# Reading a minibinder's interface with heat shock protein 70

The starting design is a 66-residue minibinder that lays a helix and a strand against its target, a eukaryotic heat shock protein 70 sequence. All structures and binding outcomes here are computed, not measured.

Target sequence: MSDHGEGPVIGIDLGMTYSCVAVWQHDHIVIIVNDQGMRTTPSYVAFTHIERLVGDAAKNQAARNPANSISDAKRLIGRRFSDPLVQSDINLWPFKIIEGPGDKPMIIVDYKGEEKHFSAEETSSMVLRMMREIAEAYLGTTVKNAVVTVPAYFNDSQRSEDGARAWDRP

Starting binder: EELYAEFADKRLSSAATAVLAAVQYRGLRPYRFVVVSLDDGRATVRARDPDGDEERTVEIEFVPFD

The two are predicted to dock like this:
């Protein structure tokens, strides 16, 4: 294998409720479809008595499994459990959030009959892995690198009361 | 596009274009993008909606999977 690092590099918009993956191919952009033929994939992770689900499968069963179907987890990334915005969001979600070490919010689910604790970063990573797999299926080869959207960094003056910026909406 | 000229690594420039295209598609808006800052492995990009007066900040990060 050449040491030039010319393998495909994909672009992933890891959104709050939906994610989208694209690749530059033959001088144009391709928005890659998932196994359902859709160009967006729900940013959902769900845990059942039998298995872990991600994407369309997770969203499709979320209404009958609300306590263990995780969405909106990106809102927790980089935040503390004691953050007033986190405490407000917790009251709106059907899944449980507790304080972890270092005041880190931890998501609590029942997975295969066991209580499991996941960080928001861990659940987002599961969605990210699925987006990688969607791209690999389209490209027919392993993808080792991506460029991914992340929550915007805010300085202190921009963090005050304006919590809902346009880019971080679905 | 001019966005590409500001990235040192050609693979990163192509992937940055791909992610920004994905942002445009999911948002259903013809955003115009200007790179505000570029660090090794991370870029801050301002997205302007020419049909409105909104400007947004998009942060992108290079992610090796292995």
């Amino acid at each position: 294998m050449s040491d030039h690092g010319e393998g495909p590099v994909i672009g992933i918009d890891l959104g709050m409720t939906y994610s989208c993956v694209a690749v530059w191919q033959h001088d144009h952009i391709v928005i890659i479809v998932n196994d359902q033929g859709m160009r967006t994939t729900p940013s959902y992770v769900a845990f059942t008595h039998i298995e872990r689900l991600v994407g369309d499968a997770a969203k499709n069963q979320a209404a009958r499994n609300p306590a263990n179907s995780i969405s909106d987890a990106k809102r927790l990334i980089g935040r503390r459990f004691s953050d007033p915005l986190v405490q407000s969001d917790i009251n709106l979600w059907p899944f449980k959030i507790i304080e972890g070490p270092g005041d880190k919010p931890m998501i609590i689910v029942d997975y295969k009959g066991e209580e499991k604790h996941f960080s928001a970063e861990e659940t987002s990573s599961m969605v990210l892995r699925m987006m990688r797999e969607i791209a690999e299926a389209y490209l027919g080869t392993t993808v080792k690198n991506a460029v991914v959207t992340v929550p915007a960094y805010f300085n202190d003056s921009q963090r005050s009361e304006d919590g809902a910026r346009a880019w971080d909406r679905p | 596009e001019e966005l590409y000229a500001e990235f040192a690594d050609k693979r990163l420039s192509s992937a940055a274009t791909a992610v920004l295209a994905a942002v445009q598609y999911r948002g259903l808006r013809p955003y115009r993008f200007v790179v505000v800052s570029l660090d090794d492995g991370r870029a801050t990009v301002r997205a302007r909606d020419p049909d409105g007066d909104e400007e947004r900040t998009v942060e992108i990060e290079f992610v090796p999977f292995d």

The binder's second helix lies across the target's strands, with Ala15, Ala18, Val19 and Ala22 facing them and Arg26 forming a salt bridge to target Asp13. Its third strand pairs with the target's backbone from Ala146 to Val150, and Phe65 sits just beyond. Each candidate is made from, and compared with, the best design so far, called the baseline.

## 1. Phe62→Ile

Binder Phe62, in the third strand, rests against target Asn145. Which is predicted to bind more tightly, the isoleucine candidate or the baseline?

Result: The baseline, by far. The candidate has no reliable placement. Isoleucine is also hydrophobic, so the flat ring's shape or reach may be what matters.

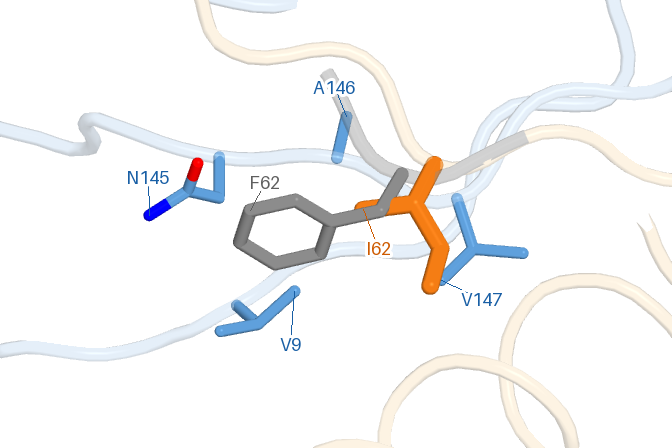
Phe62→Ile near target Asn145 and Val147, with the old side chain gray, the new one orange and target residues blue. These views use one predicted model apiece and draw its polar contacts as dashes; the text goes by what most predictions agree on, which may be fewer bonds.

## 2. Glu59→Pro, Glu61→Tyr and Phe65→Asp

Binder Glu59 and Glu61 form backbone hydrogen bonds with target Val150 and Val148, while Phe65 nestles among target Leu128, Arg132 and residues 143–146. Is this candidate a weaker or stronger predicted partner?

Result: Much weaker, it appears, with no dependable pose. Proline lacks the backbone NH used in strand pairing, and aspartate replaces a hydrophobic ring with a charge, but neither can be blamed individually.

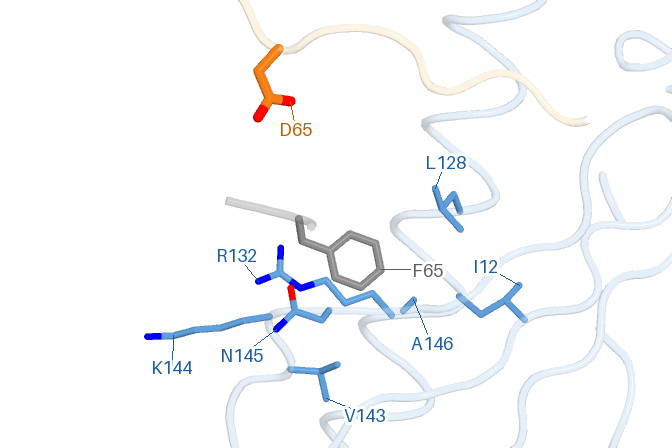
Phe65→Asp, laid onto the earlier design's pose, near target Leu128, Arg132 and Lys144.

## 3. Ala18→Trp

Binder Ala18 points from the helix toward target Ala22 and Val23. How does tryptophan fare here in the prediction?

Result: Far worse, and its placement is uncertain. The helix probably lies too close to the target's strands to admit a large ring.

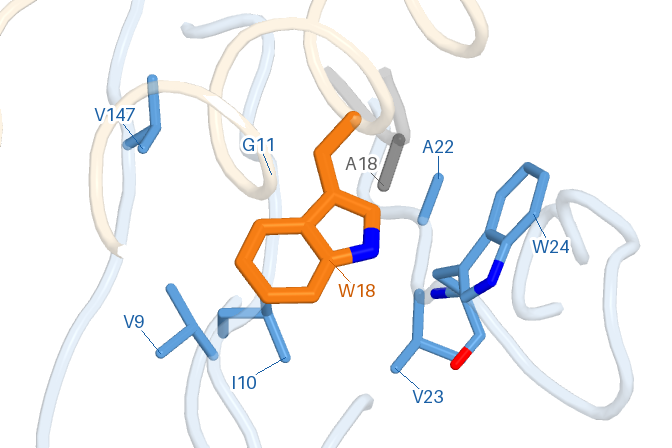
Ala18→Trp near target Ala22, Val23 and Trp24.

## 4. Glu61→Asp

Binder Glu61 pairs through its backbone with target Val148. Does predicted binding drop with a shorter acid?

Result: Yes, sharply, and no trustworthy pose emerges. The charge is unchanged, but aspartate is less suited to strands, which may undermine the pairing.

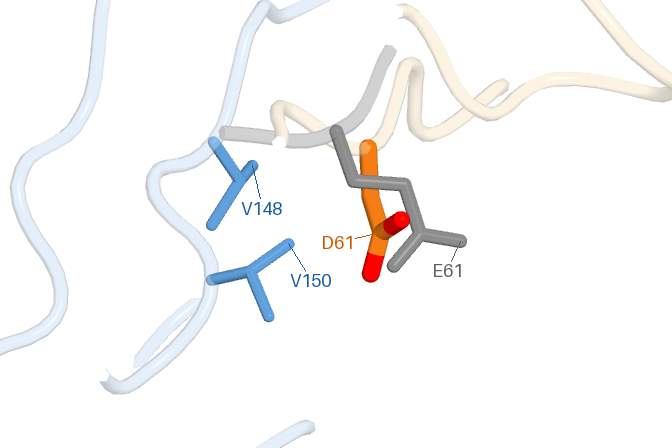
Glu61→Asp beside target Val148 and Val150.

## 5. Ser14→Phe

Binder Ser14, early in the helix, touches target Trp24. How does phenylalanine alter the modelled interaction?

Result: It is greatly diminished, with no settled pose. Aromatic rings can stack, but an aromatic neighbour evidently does not guarantee a suitable geometry.

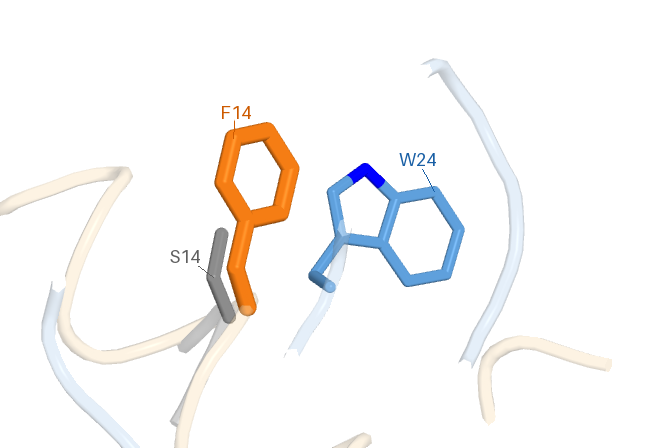
Ser14→Phe beside target Trp24.

## 6. Asp66→Gln

Asp66, the binder's C-terminal residue, only grazes target Lys144. Is the glutamine candidate or the baseline expected to bind more tightly?

Result: The candidate, which becomes the baseline. Gln66 brushes target Arg132 instead. Such light contact does not explain why losing a negative charge near basic residues helps.

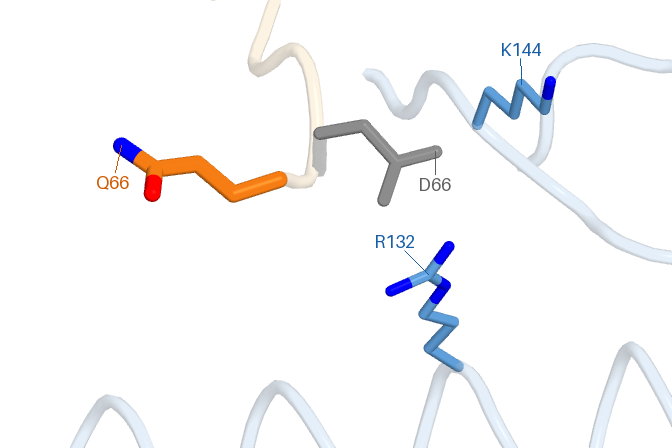
Asp66→Gln near target Arg132 and Lys144.

## 7. Arg26→Tyr

Binder Arg26 lies against target Tyr18 and forms the salt bridge with Asp13. Does tyrosine make a weaker or stronger predicted partner?

Result: Far weaker, it appears, and the complex cannot be modelled reliably. Tyrosine has no positive charge to offer Asp13, suggesting that the salt bridge helps locate the helix.

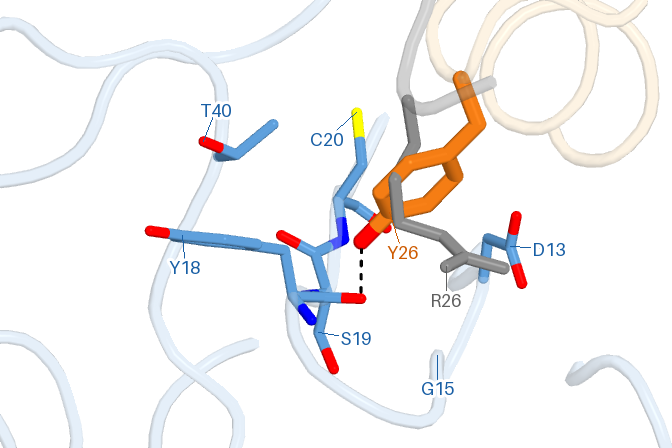
Arg26→Tyr near target Asp13 and Tyr18.

## 8. Ser14→Arg

Binder Ser14, next to target Trp24, now changes to a long, positively charged residue. How is this candidate predicted to fare?

Result: Better, and Arg14 joins Gln66 in the baseline. It still touches Trp24, while binder Leu12 and Phe62 gain contacts with target Met1 and His4, respectively. Arginine's flexibility may let it lie along the ring, perhaps with a cation–π attraction, where rigid phenylalanine fits poorly.

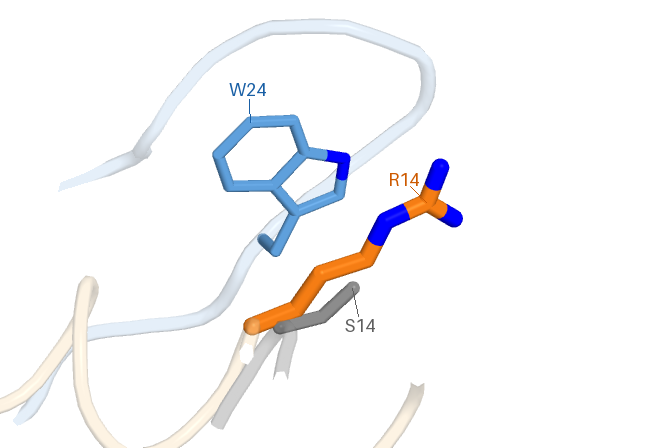
Ser14→Arg beside target Trp24.

## 9. Val58→Ile

Binder Val58, in the third strand, makes glancing contact with target Thr149. Does modelled binding drop with isoleucine?

Result: No, it holds about steady, and the baseline stays. Ile58 is equally peripheral, so its extra carbon probably adds little. The contacts with target Met1 and His4 disappear, suggesting that they are dispensable.

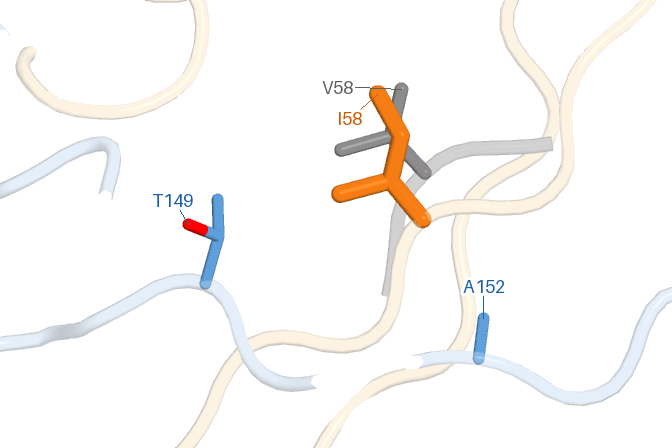
Val58→Ile near target Thr149 and Ala152.

## 10. Phe65→Gln

Binder Phe65 fills the site between target Leu128, Arg132 and residues 143–146, and its backbone hydrogen-bonds to Lys144. What does glutamine do to the predicted interaction?

Result: It diminishes it greatly, leaving no credible pose. This isolated edit suggests that a polar amide cannot replace the ring's broad hydrophobic surface.

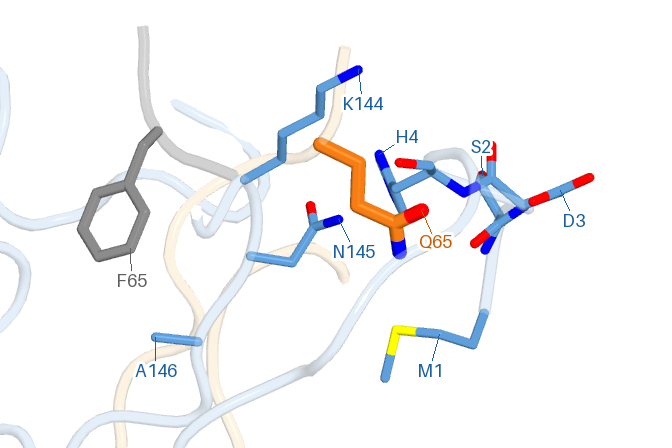
Phe65→Gln, laid onto the earlier design's pose, with target Met1 to His4 and Lys144 to Ala146.

## 11. Ala15→Gln

Binder Ala15 sits against target Val9 and Val147. Which should bind more tightly in the model, the glutamine candidate or the baseline?

Result: The baseline, by a wide margin. Gln15 still touches both valines and binder Glu59 gains target Ala152, but binder Arg11 loses hydrogen bonds to the backbone of target Gly5 and Gly7, and Leu12 loses target Met1. A longer, polar side chain probably suits this close hydrophobic spot poorly.

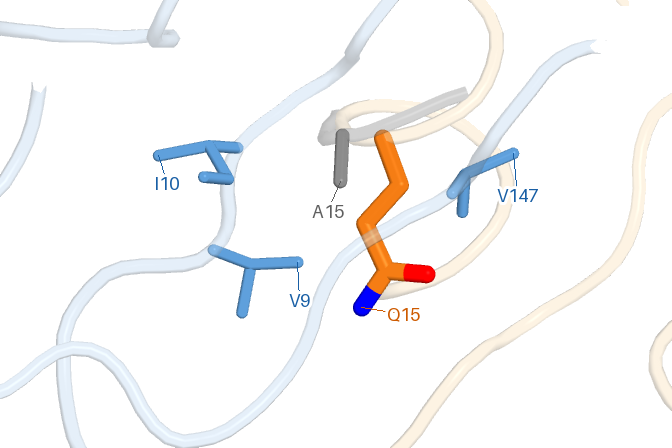
Ala15→Gln near target Val9 and Val147.

## 12. Phe65→Arg

The ring of binder Phe65, between target Leu128, Arg132 and residues 143–146, gives way to arginine. Is the predicted partnership weaker or stronger?

Result: Much weaker, it appears. Arg65 keeps the backbone bond to target Lys144 and hydrogen-bonds with Asn145, but no longer lies against Leu128, Arg132, Val143 or Ala146. The Met1 and His4 contacts also go. Hydrogen bonds apparently cannot substitute for filling this site.

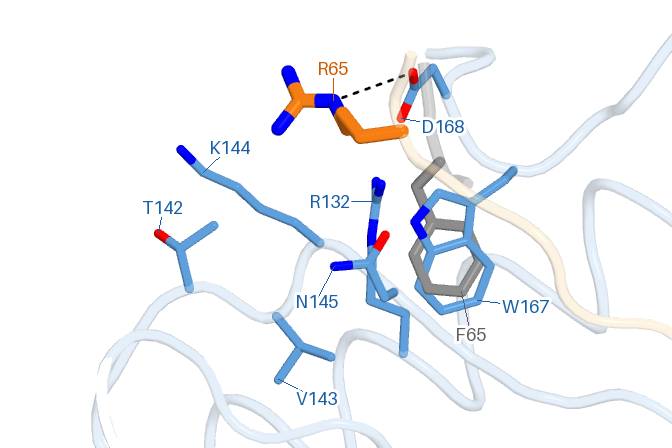
Phe65→Arg near target Arg132, Lys144 and Asn145.

## 13. Val19→Met

Binder Val19 meets target Gly11 and Ile12. How does methionine fare in the model?

Result: Far worse, with no reliable pose. Glycine lets the helix approach the target's backbone closely, probably leaving little room for a longer side chain.

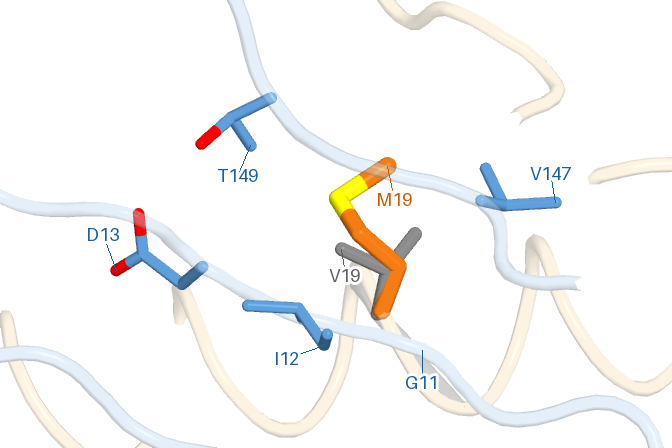
Val19→Met near target Gly11, Ile12 and Val147.

## 14. Arg14→Asn

Binder Arg14 lies against target Trp24. Does predicted binding drop with asparagine?

Result: Yes, steeply, and the placement becomes uncertain. Asparagine lacks arginine's reach and charge and is a poor helix former. Serine shares those limitations yet gives a pose, so the explanation is incomplete.

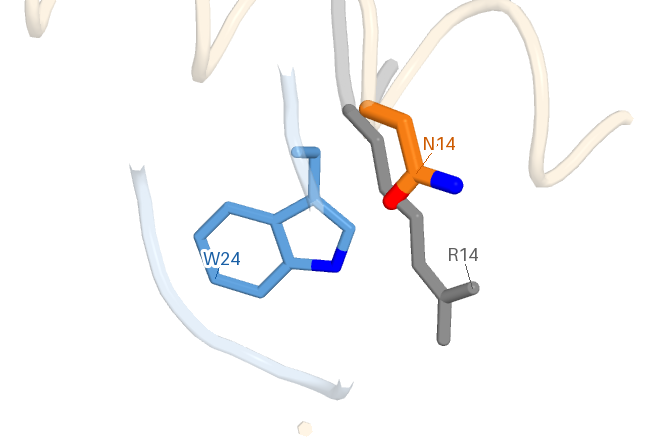
Arg14→Asn beside target Trp24.

## 15. Phe65→Val

Valine, a smaller hydrophobic residue, replaces binder Phe65 among target Leu128, Arg132 and residues 143–146. How does the computed interaction change?

Result: It is greatly diminished, with no dependable pose. Hydrophobicity alone seems insufficient, and the site probably needs the ring's size and shape too.

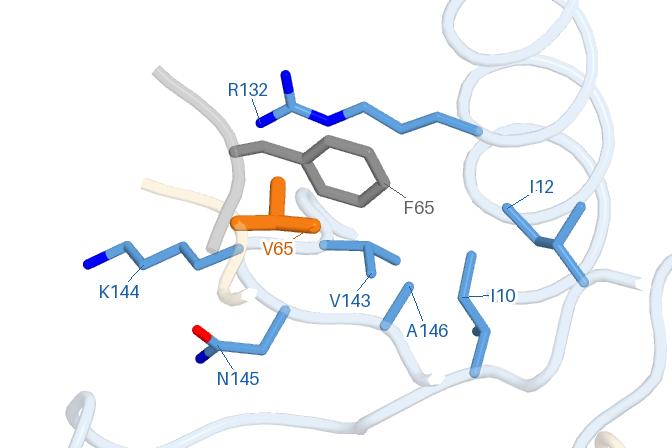
Phe65→Val, laid onto the earlier design's pose, near target Arg132, Val143 and Ala146.

## 16. Thr17→Trp

Binder Thr17 touches target Trp24 and Ile29. Is the tryptophan candidate or the baseline predicted to bind more tightly?

Result: Neither; they look about equivalent, so the baseline stays. Trp17 keeps Trp24 but loses Ile29, and binder Glu59 gains a salt bridge with target Arg159. The Arg11 hydrogen bonds and Leu12 contact vanish, so their loss alone is unlikely to explain the Ala15→Gln outcome. Position 17 seems open enough to take bulk without profiting from it.

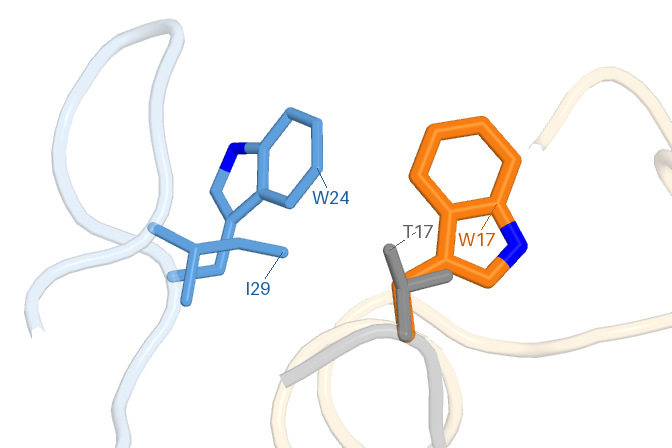
Thr17→Trp near target Trp24 and Ile29.

## 17. Ala16→Asn, Val23→Ser and Phe62→Lys

Binder Ala16 skims target Val147, Val23 touches target Asp13, and Phe62 contacts target Met1, His4 and Asn145. Do these polar replacements make a weaker or stronger predicted partner?

Result: Far weaker, it appears, with no settled pose. Losing Phe62 is a plausible cause given the isoleucine candidate, but the helix edits could also contribute.

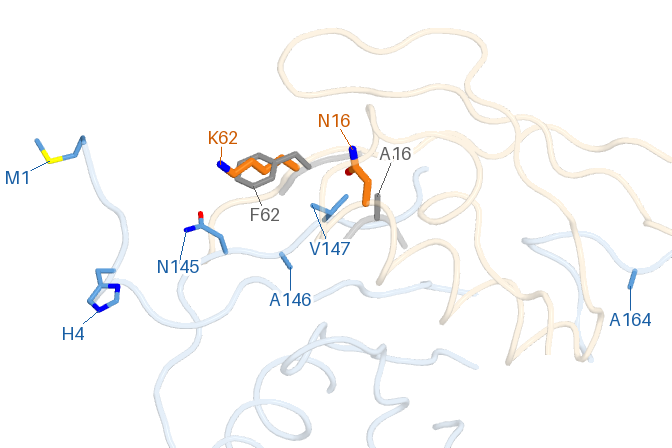
Phe62→Lys and Ala16→Asn near target His4, Asn145 and Val147.

## 18. Val19→Ala, Val23→Trp and Glu59→Val

Binder Val19 meets target Gly11 and Ile12, Val23 touches target Asp13, and Glu59 pairs with and rests against target Val150. How is this combination predicted to fare?

Result: Better, and all three edits are kept. Ala19 touches target Gly11 and Val147, Trp23 reaches target Thr149 as well as Asp13, and Val59 preserves the Val150 contacts. Binder Ile60 gains target Val148, while the Arg11 hydrogen bonds and Leu12 contact are lost. Alanine may ease a tight fit, tryptophan may fill adjacent space, and valine favors strands, but their contributions cannot be separated.

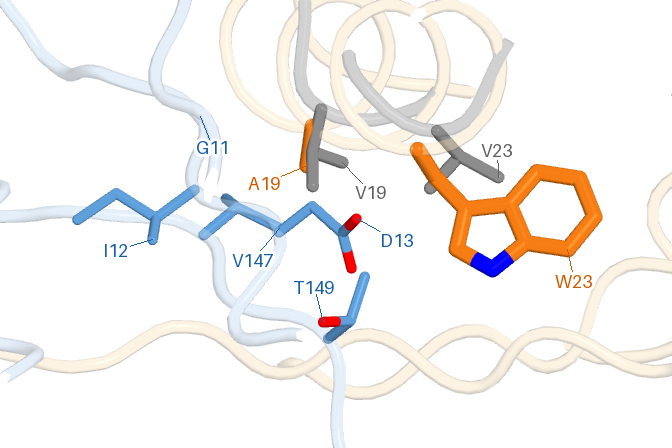
Val19→Ala and Val23→Trp near target Gly11, Asp13, Val147 and Thr149.

## What this target wants from a binder

Candidate 18 is the best design overall, carrying Ser14→Arg, Val19→Ala, Val23→Trp, Glu59→Val and Asp66→Gln. It is predicted to bind far better than the start, and its modelled interface is confident.

Final binder: EELYAEFADKRLSRAATAALAAWQYRGLRPYRFVVVSLDDGRATVRARDPDGDEERTVVIEFVPFQ

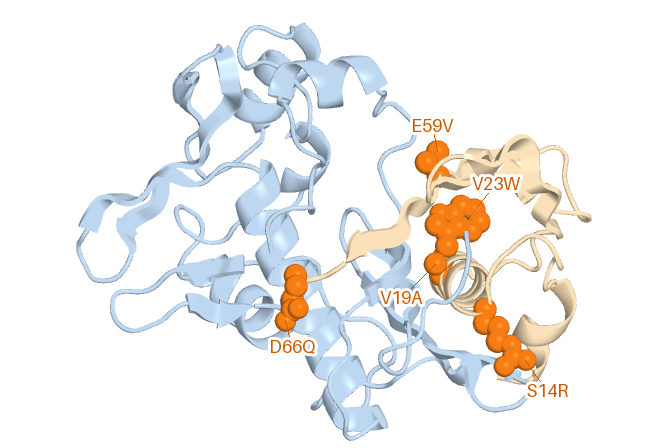
The final complex, with the target pale blue, the binder pale orange and side chains that differ from the start as orange spheres.

On the binder's helix, the predictions favor small side chains at 15, 18 and 19, where it presses against the target's strands. They favor arginine at 14 beside target Trp24 and at 26 opposite target Asp13. Trp23 suits the space by target Thr149, though it was tested only alongside other edits.

On the binder's strand, they favor unbroken backbone pairing through 59, 61 and 63, with glutamate over aspartate at 61. In the final model, Glu61 also forms a salt bridge with target Arg165, as binder Arg42 does with target Asp156. Phenylalanine is preferred at 62 and at 65, where it fills the site by target Leu128 and Arg132, and glutamine is preferred to aspartate at 66.

The edits tried at binder positions 17 and 58 make little predicted difference. The predictions argue against crowding the helix's close-fitting face, placing phenylalanine or asparagine at 14, weakening the paired strand, removing the charge at 26, or giving up the ring at 62 or 65.